# Mutating a minibinder against cysteine dioxygenase type I

Target, cysteine dioxygenase type I from Actinomycetes: MTTAIQLDVHPELDQPLLRDLIFPERPLWTPRQLRDLTRTVASELTTSLLGVLDYTEPQRWWARLALTGGVELWLLSWLPGQGTPPHDHGGAAGSFTVLRGIVSEDYRYPGGPIRSNRLPVGHSVAFGGGRAHQVRNLDQAPAATVHAYSPPLLPTREYRGLEDVR

Starting binder, 78 residues: MKKYPVKLTQKGKTVTIKVKNIKDQEEVNEVFPKLGMFAYKNGILPGDTDEQADLTDDGELILIFETKVKVKDSTEEV

Predicted structure:
Amino acid sequence: MTTAIQLDVHPELDQPLLRDLIFPERPLWTPRQLRDLTRTVASELTTSLLGVLDYTEPQRWWARLALTGGVELWLLSWLPGQGTPPHDHGGAAGSFTVLRGIVSEDYRYPGGPIRSNRLPVGHSVAFGGGRAHQVRNLDQAPAATVHAYSPPLLPTREYRGLEDVR
Amino acid sequence: MKKYPVKLTQKGKTVTIKVKNIKDQEEVNEVFPKLGMFAYKNGILPGDTDEQADLTDDGELILIFETKVKVKDSTEEV
Repeated sequence: MTTAIQLDVHPELDQPLLRDLIFPERPLWTPRQLRDLTRTVASELTTSLLGVLDYTEPQRWWARLALTGGVELWLLSWLPGQGTPPHDHGGAAGSFTVLRGIVSEDYRYPGGPIRSNRLPVGHSVAFGGGRAHQVRNLDQAPAATVHAYSPPLLPTREYRGLEDVR
Repeated sequence: MKKYPVKLTQKGKTVTIKVKNIKDQEEVNEVFPKLGMFAYKNGILPGDTDEQADLTDDGELILIFETKVKVKDSTEEV
């Protein structure tokens, strides 16, 4: 495989542990590898992540933590009442792990039923390319999540509702 | 527009999806999502099954699923 090595790391998180976790030469990450990544980042870099973490209104706050040729890694916050529209991931595999608070996920695979999760701190979701979802903070405390996707930077599709996911 | 021949085979619970002649990261990024959707069209939900992926030195992109889903062997284009 002939690719240029890409490695962008958030300056406040540029430390050897993070650089060792994101494997800049890996061209592709599976859902399990992404889950291991988001879990490890959330658990091993907690203090650094909380130092970067912010909350904004009316729109959610976010920061990109790292970008390689094979993976993008993000920190997102969720004030009570904030959430995403229903959306897919352009075929990318993905994972998120809850760093703080509780988030709720509604999800659907095309042709399947709408299902729901309530995810407290330390809980994770991992998925392949067919999962559409909506993530929201339906609780009274702020929340934060670490996300990873592979391939990175694929365009996503938004839906009016998960009932429109085919 | 470039098409990618995709070979799907099953032996027991193991489903293998292969594409050859992947040359660079751009092709991985284009093809991998298509293979995920191809697996879904065959009833395999990526991320809901035990899944492995590899890209060999010879440029072969391989997805392997351990699943109870029954599929037919095929060669198609994505």

The site consisted mostly of target loops rich in glycine and proline. The binder's first helix ran from target Met1, Pro27, Leu28 and Gly69, past Gly91, Pro151 and Leu154, to Gly130 and Tyr109. The following binder loop reached target Gly128 and Pro31, and the third strand met target Met1.

All structures and outcomes here were computed predictions, with no experimental check. Each variant was built on and compared with the baseline, the best design up to that point.

## The helix face and the following loop

Gly36Val replaced a binder helix residue that had no steady contact with the target. Its predicted consequence for complex formation was a loss, and Gly36 stayed. The variant could not be placed on the target with confidence. A branched side chain may have crowded the nearby target glycines, or suited the helix poorly.

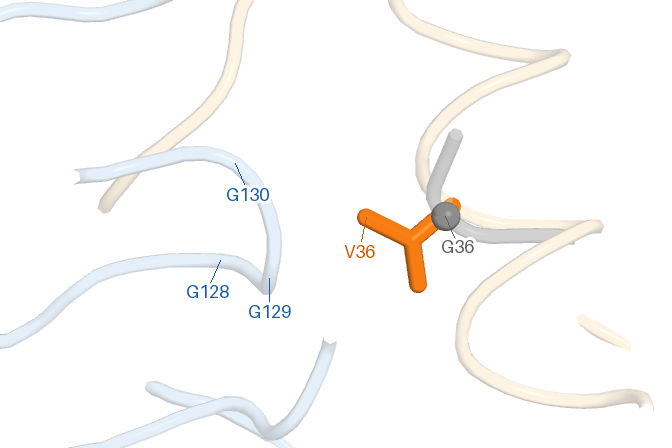
Gly36Val near target Gly128, Gly129 and Gly130, with the old residue in gray, the new side chain in orange and the target in blue. Only one of the repeated predictions is pictured each time, with dashes for its possible hydrogen bonds; only those that persist from model to model count as bonds in the text.

Gly47Pro and Glu51Tyr were made together in the binder loop, where Gly47 had grazed target Pro31 and Ala126 to Gly128, and Glu51 had rested against target Pro31. With both made, predicted binding was better, and the pair entered the baseline. Pro47 lay against target Tyr109, and Tyr51 covered target Thr30 and Pro31. Binder Asp48 gained a salt bridge to target Arg131 and binder Met37 reached target Gly91, while binder Leu45 left Tyr109. Proline may have stiffened the loop while tyrosine supplied a broad packing face, but neither mutation could be credited alone.

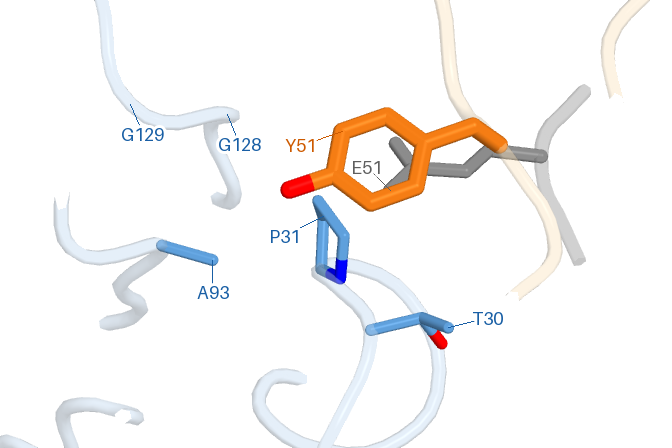
Glu51Tyr with target Thr30, Pro31, Ala93, Gly128 and Gly129.

Asp50Gln changed a loop residue that formed a salt bridge with target Arg32. In the prediction it came out far behind the baseline and was dropped. Gln50 only brushed target Pro31 and Arg32, and binder Met37 lost target Gly91 and Gly130. A neutral amide probably could not replace the attraction between carboxylate and arginine.

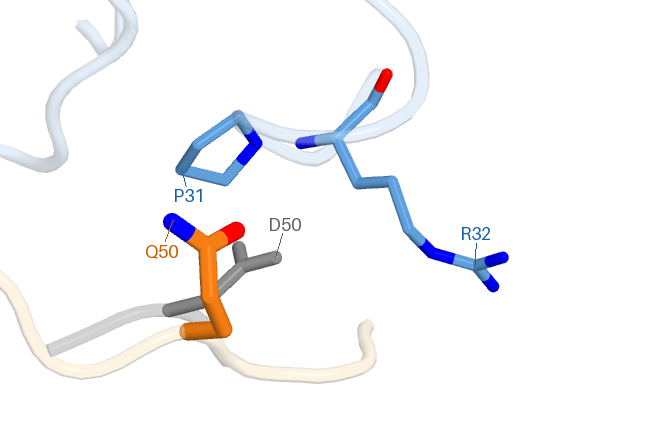
Asp50Gln with target Pro31 and Arg32.

Tyr51Ala put a methyl group in place of the side chain lying on target Thr30 and Pro31. The computed verdict on binding was strongly unfavorable, so Tyr51 remained. No reliable bound arrangement emerged. Alanine was presumably too small to cover this patch.

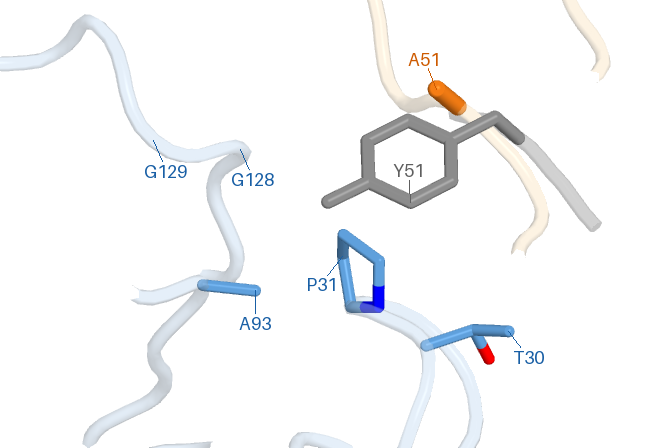
Tyr51Ala with target Thr30, Pro31, Ala93, Gly128 and Gly129.

## The first strand and positions along the helix

Val6Phe altered the binder's first strand, at a position with no steady target contact. Introducing it gave an improvement in predicted binding, and Phe6 was carried forward. The new ring made no steady target contact either, and binder Phe32 lost touch with target Pro151. The contacts did not explain the gain, though an effect on the binder's own fold was possible.

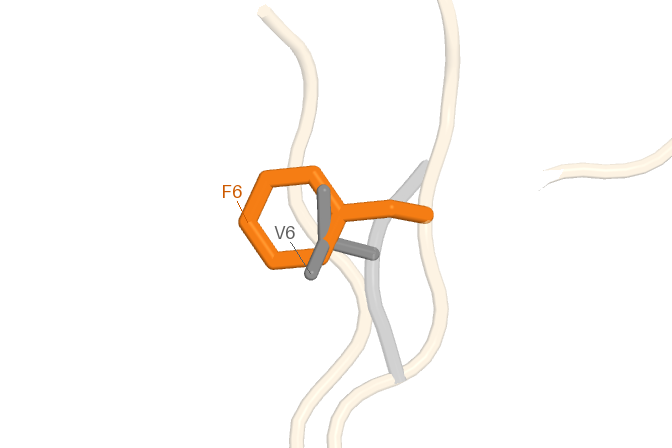
Val6Phe, with no target residue close enough to be drawn.

Asn29Gln lengthened a helix side chain that sat against target Pro151. The expected effect was weaker binding, and Asn29 was retained. Gln29 touched both target Pro151 and Leu154, and binder Phe32 regained Pro151, while binder Asp50 lost its packing against target Arg32. The extra methylene may have carried the amide out of a position that suited it.

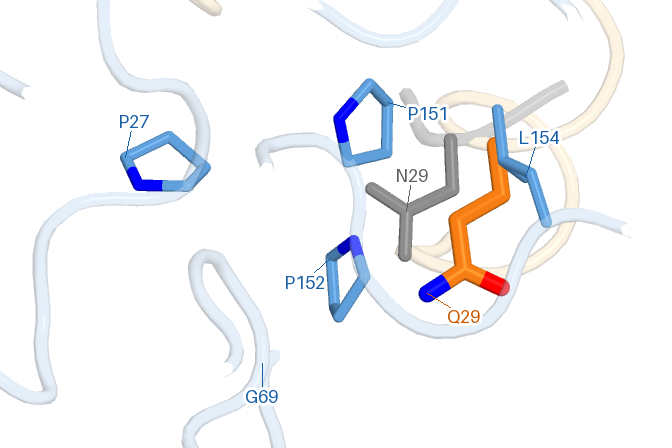
Asn29Gln with target Pro27, Gly69, Pro151, Pro152 and Leu154.

Asn42Lys added a positive charge at a helix position without steady target contact. It made essentially no difference to predicted complex formation, and the baseline stood. Lys42 also stayed clear of the target, which probably explained the tolerance.

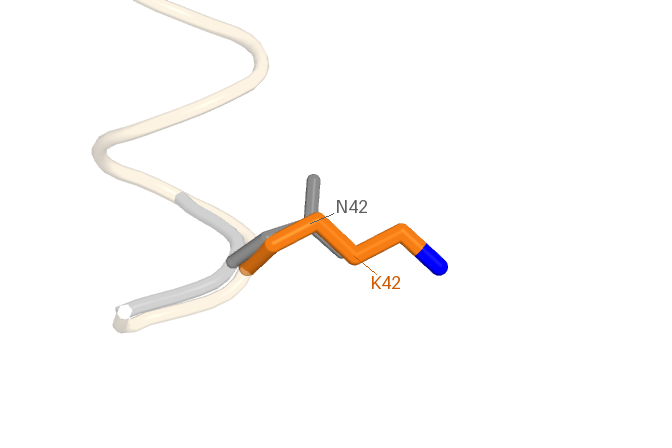
Asn42Lys, with no target residue near enough to appear.

Pro33Ile replaced the helix proline nestled among target Gly91, Pro151 and Leu154. With this mutation, modelled binding was much poorer, and Pro33 stayed. Ile33 touched the same residues, while binder Phe32 picked up target Pro151 and binder Leu55 lost target Met1. The local contacts did not explain so large a loss. Proline's compact ring, or the shape it gave the helix, may have mattered.

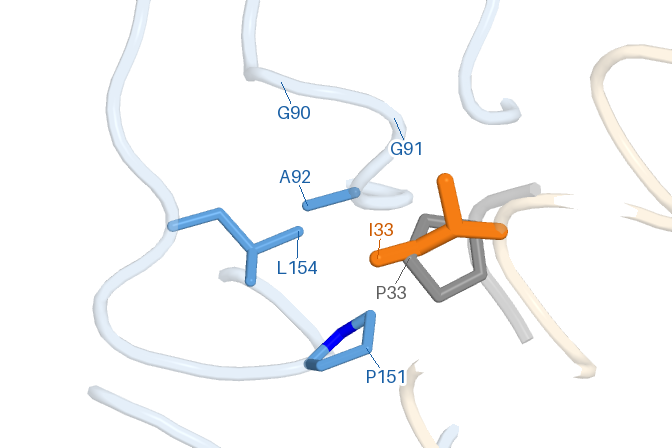
Pro33Ile with target Gly90, Gly91, Ala92, Pro151 and Leu154.

## Around target Pro27 and Pro31

Tyr51Leu exchanged the aromatic side chain on target Thr30 and Pro31 for an aliphatic one. When modelled, it fell far behind the baseline and was set aside. Its position on the target was uncertain, as with alanine. Hydrophobicity alone seemed insufficient, consistent with the tendency of aromatic faces to stack on proline rings.

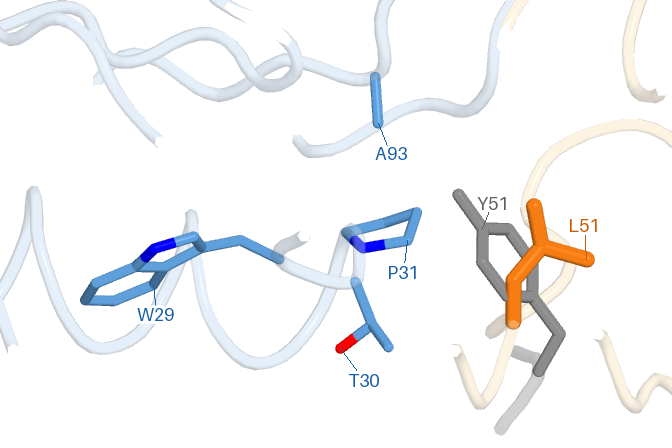
Tyr51Leu with target Trp29, Thr30, Pro31 and Ala93.

Asn29Leu swapped the helix amide beside target Pro151 for a nonpolar group of similar size. The predicted binding verdict was very unfavorable, and Asn29 remained. Leu29 still met Pro151, but binder Pro33 lost that contact, and binder Leu55 came away from target Met1 and Pro27. Together with the glutamine result, this suggested that the position needed both polarity and a short reach.

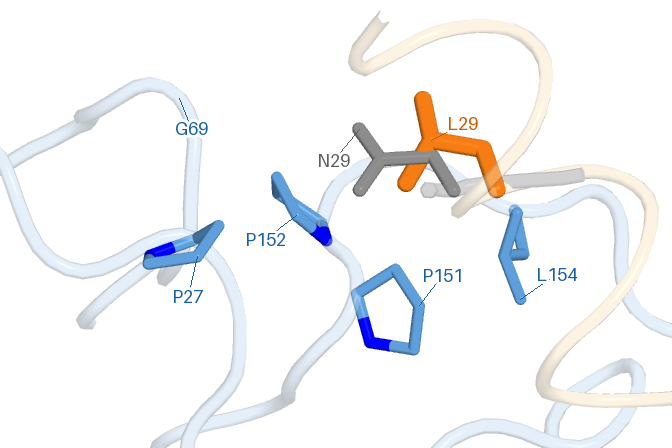
Asn29Leu with target Pro27, Gly69, Pro151, Pro152 and Leu154.

Leu55Tyr changed the third-strand residue that leaned on target Met1 and Pro27. Introducing it improved predicted binding, and the variant became the baseline. Tyr55 kept the same partners, while binder Asp50 no longer pressed against target Arg32. The flat ring may have fitted the methionine and proline better than leucine had.

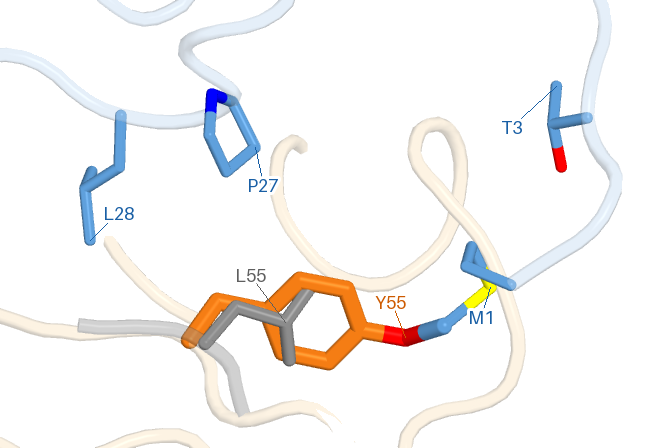
Leu55Tyr with target Met1, Thr3, Pro27 and Leu28.

Tyr51Gln and Tyr55Leu together replaced the ring on target Thr30 and Pro31 and the ring on target Met1 and Pro27. The expected effect was much weaker binding, so both tyrosines were kept. Gln51 merely skimmed target Thr30, Pro31, Gly128 and Gly129, and Leu55 held only Pro27. Binder Asn29 lost the hydrogen bond it made in the baseline to the target Gly69 backbone, and binder Met37 lost target Gly91. Undoing Leu55Tyr probably accounted for part of the decline, and removing the ring at position 51 may have added to it.

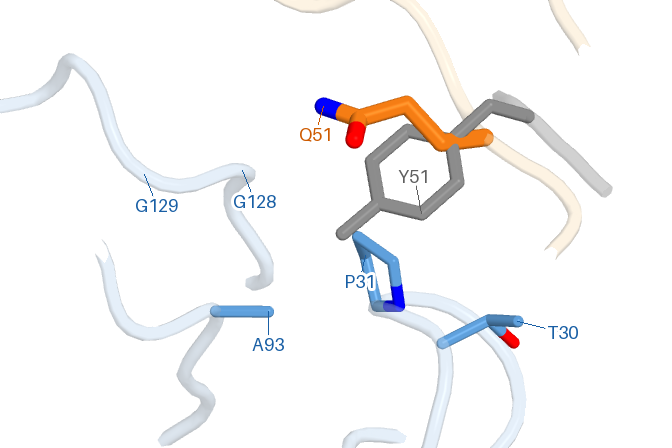
Tyr51Gln with target Thr30, Pro31, Ala93, Gly128 and Gly129.

## The helix against target Gly91 and Leu28

Pro33Ile was next made on the baseline carrying Tyr55, where the proline still touched target Gly91, Pro151 and Leu154. The predicted consequence for complex formation was a large loss, and the mutation was discarded. This time no dependable placement was found. Poor results in both backgrounds supported a role for proline's particular geometry.

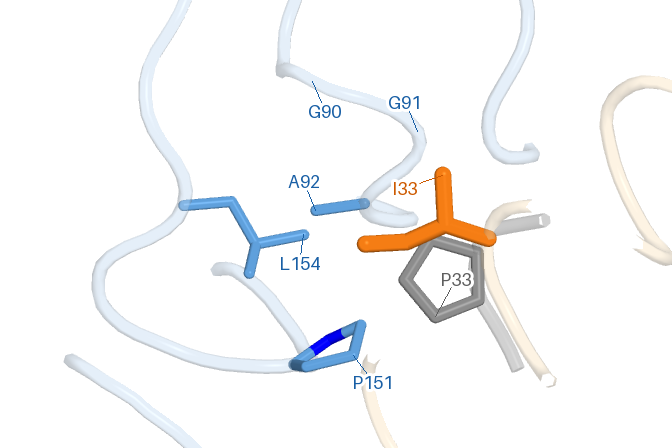
Pro33Ile with target Gly90, Gly91, Ala92, Pro151 and Leu154.

Phe32Arg put a charged side chain in place of the helix residue resting on target Leu28. With it in place, computed binding was far poorer, and Phe32 stayed. The binder shifted on the target, with Arg32 hydrogen bonding to the target Gly91 backbone and lying against Gly91 and Pro151. Binder Asp48 gained a salt bridge to target Arg115, but binder Asn29 lost its bond to target Gly69, and binder Pro33 left target Pro151 and Leu154. The new polar contacts apparently did not repay the loss of nonpolar packing.

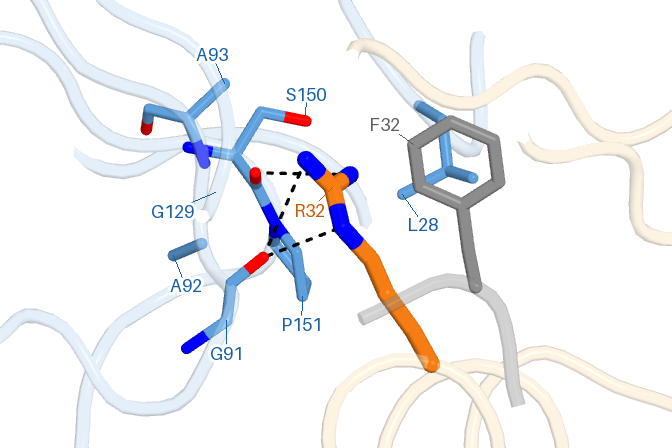
Phe32Arg with target Leu28, Gly91, Ala92, Ala93 and Pro151.

Val28Met lengthened another helix residue in contact with target Leu28. It came out far behind the baseline in predicted binding and was not kept. Met28 made only glancing contact with target Met1, Pro27 and Leu28. Binder Phe32 gained target Pro151, while binder Met37 lost target Gly91. Compact valine probably fitted this spot more closely than a long, flexible chain could.

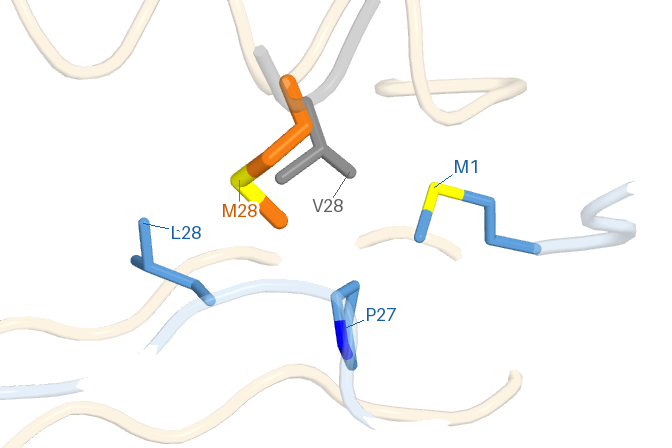
Val28Met with target Met1, Pro27 and Leu28.

## The whole interface

The best design carried Val6Phe, Gly47Pro, Glu51Tyr and Leu55Tyr. It was predicted to bind far better than the starting binder, and its interface was modelled with confidence.

Final binder: MKKYPFKLTQKGKTVTIKVKNIKDQEEVNEVFPKLGMFAYKNGILPPDTDYQADYTDDGELILIFETKVKVKDSTEEV

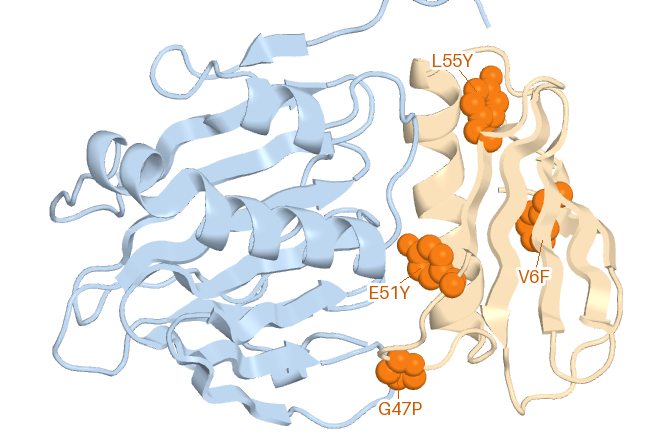
The final complex, with the target in pale blue, the binder in pale orange and the side chains that differ from the start as orange spheres.

Along the binder helix, the predictions favored a close fit to the target's loops: compact Val28 and aromatic Phe32 on target Leu28, short, polar Asn29 bonded to the target Gly69 backbone, and Pro33 among target Gly91, Pro151 and Leu154. Binder Gln25 bonded to the target backbone at Pro27 and Gly69, and binder Met37 and Tyr40 covered the glycine-rich loops, although these positions were never varied.

Beyond the helix, the predictions favored aromatic rings against target prolines, with binder Tyr51 on Pro31 and binder Tyr55 on Pro27. The preferred loop also placed Pro47 on target Tyr109 and paired Asp48 with target Arg131. Aspartate was strongly preferred to glutamine at binder position 50, even though it was not among the final contacts, and Phe6 helped from outside the interface.

The predictions argued against valine at binder position 36, a longer side chain at 28, a longer or nonpolar one at 29, arginine at 32, isoleucine at 33 and removal of the ring at 51.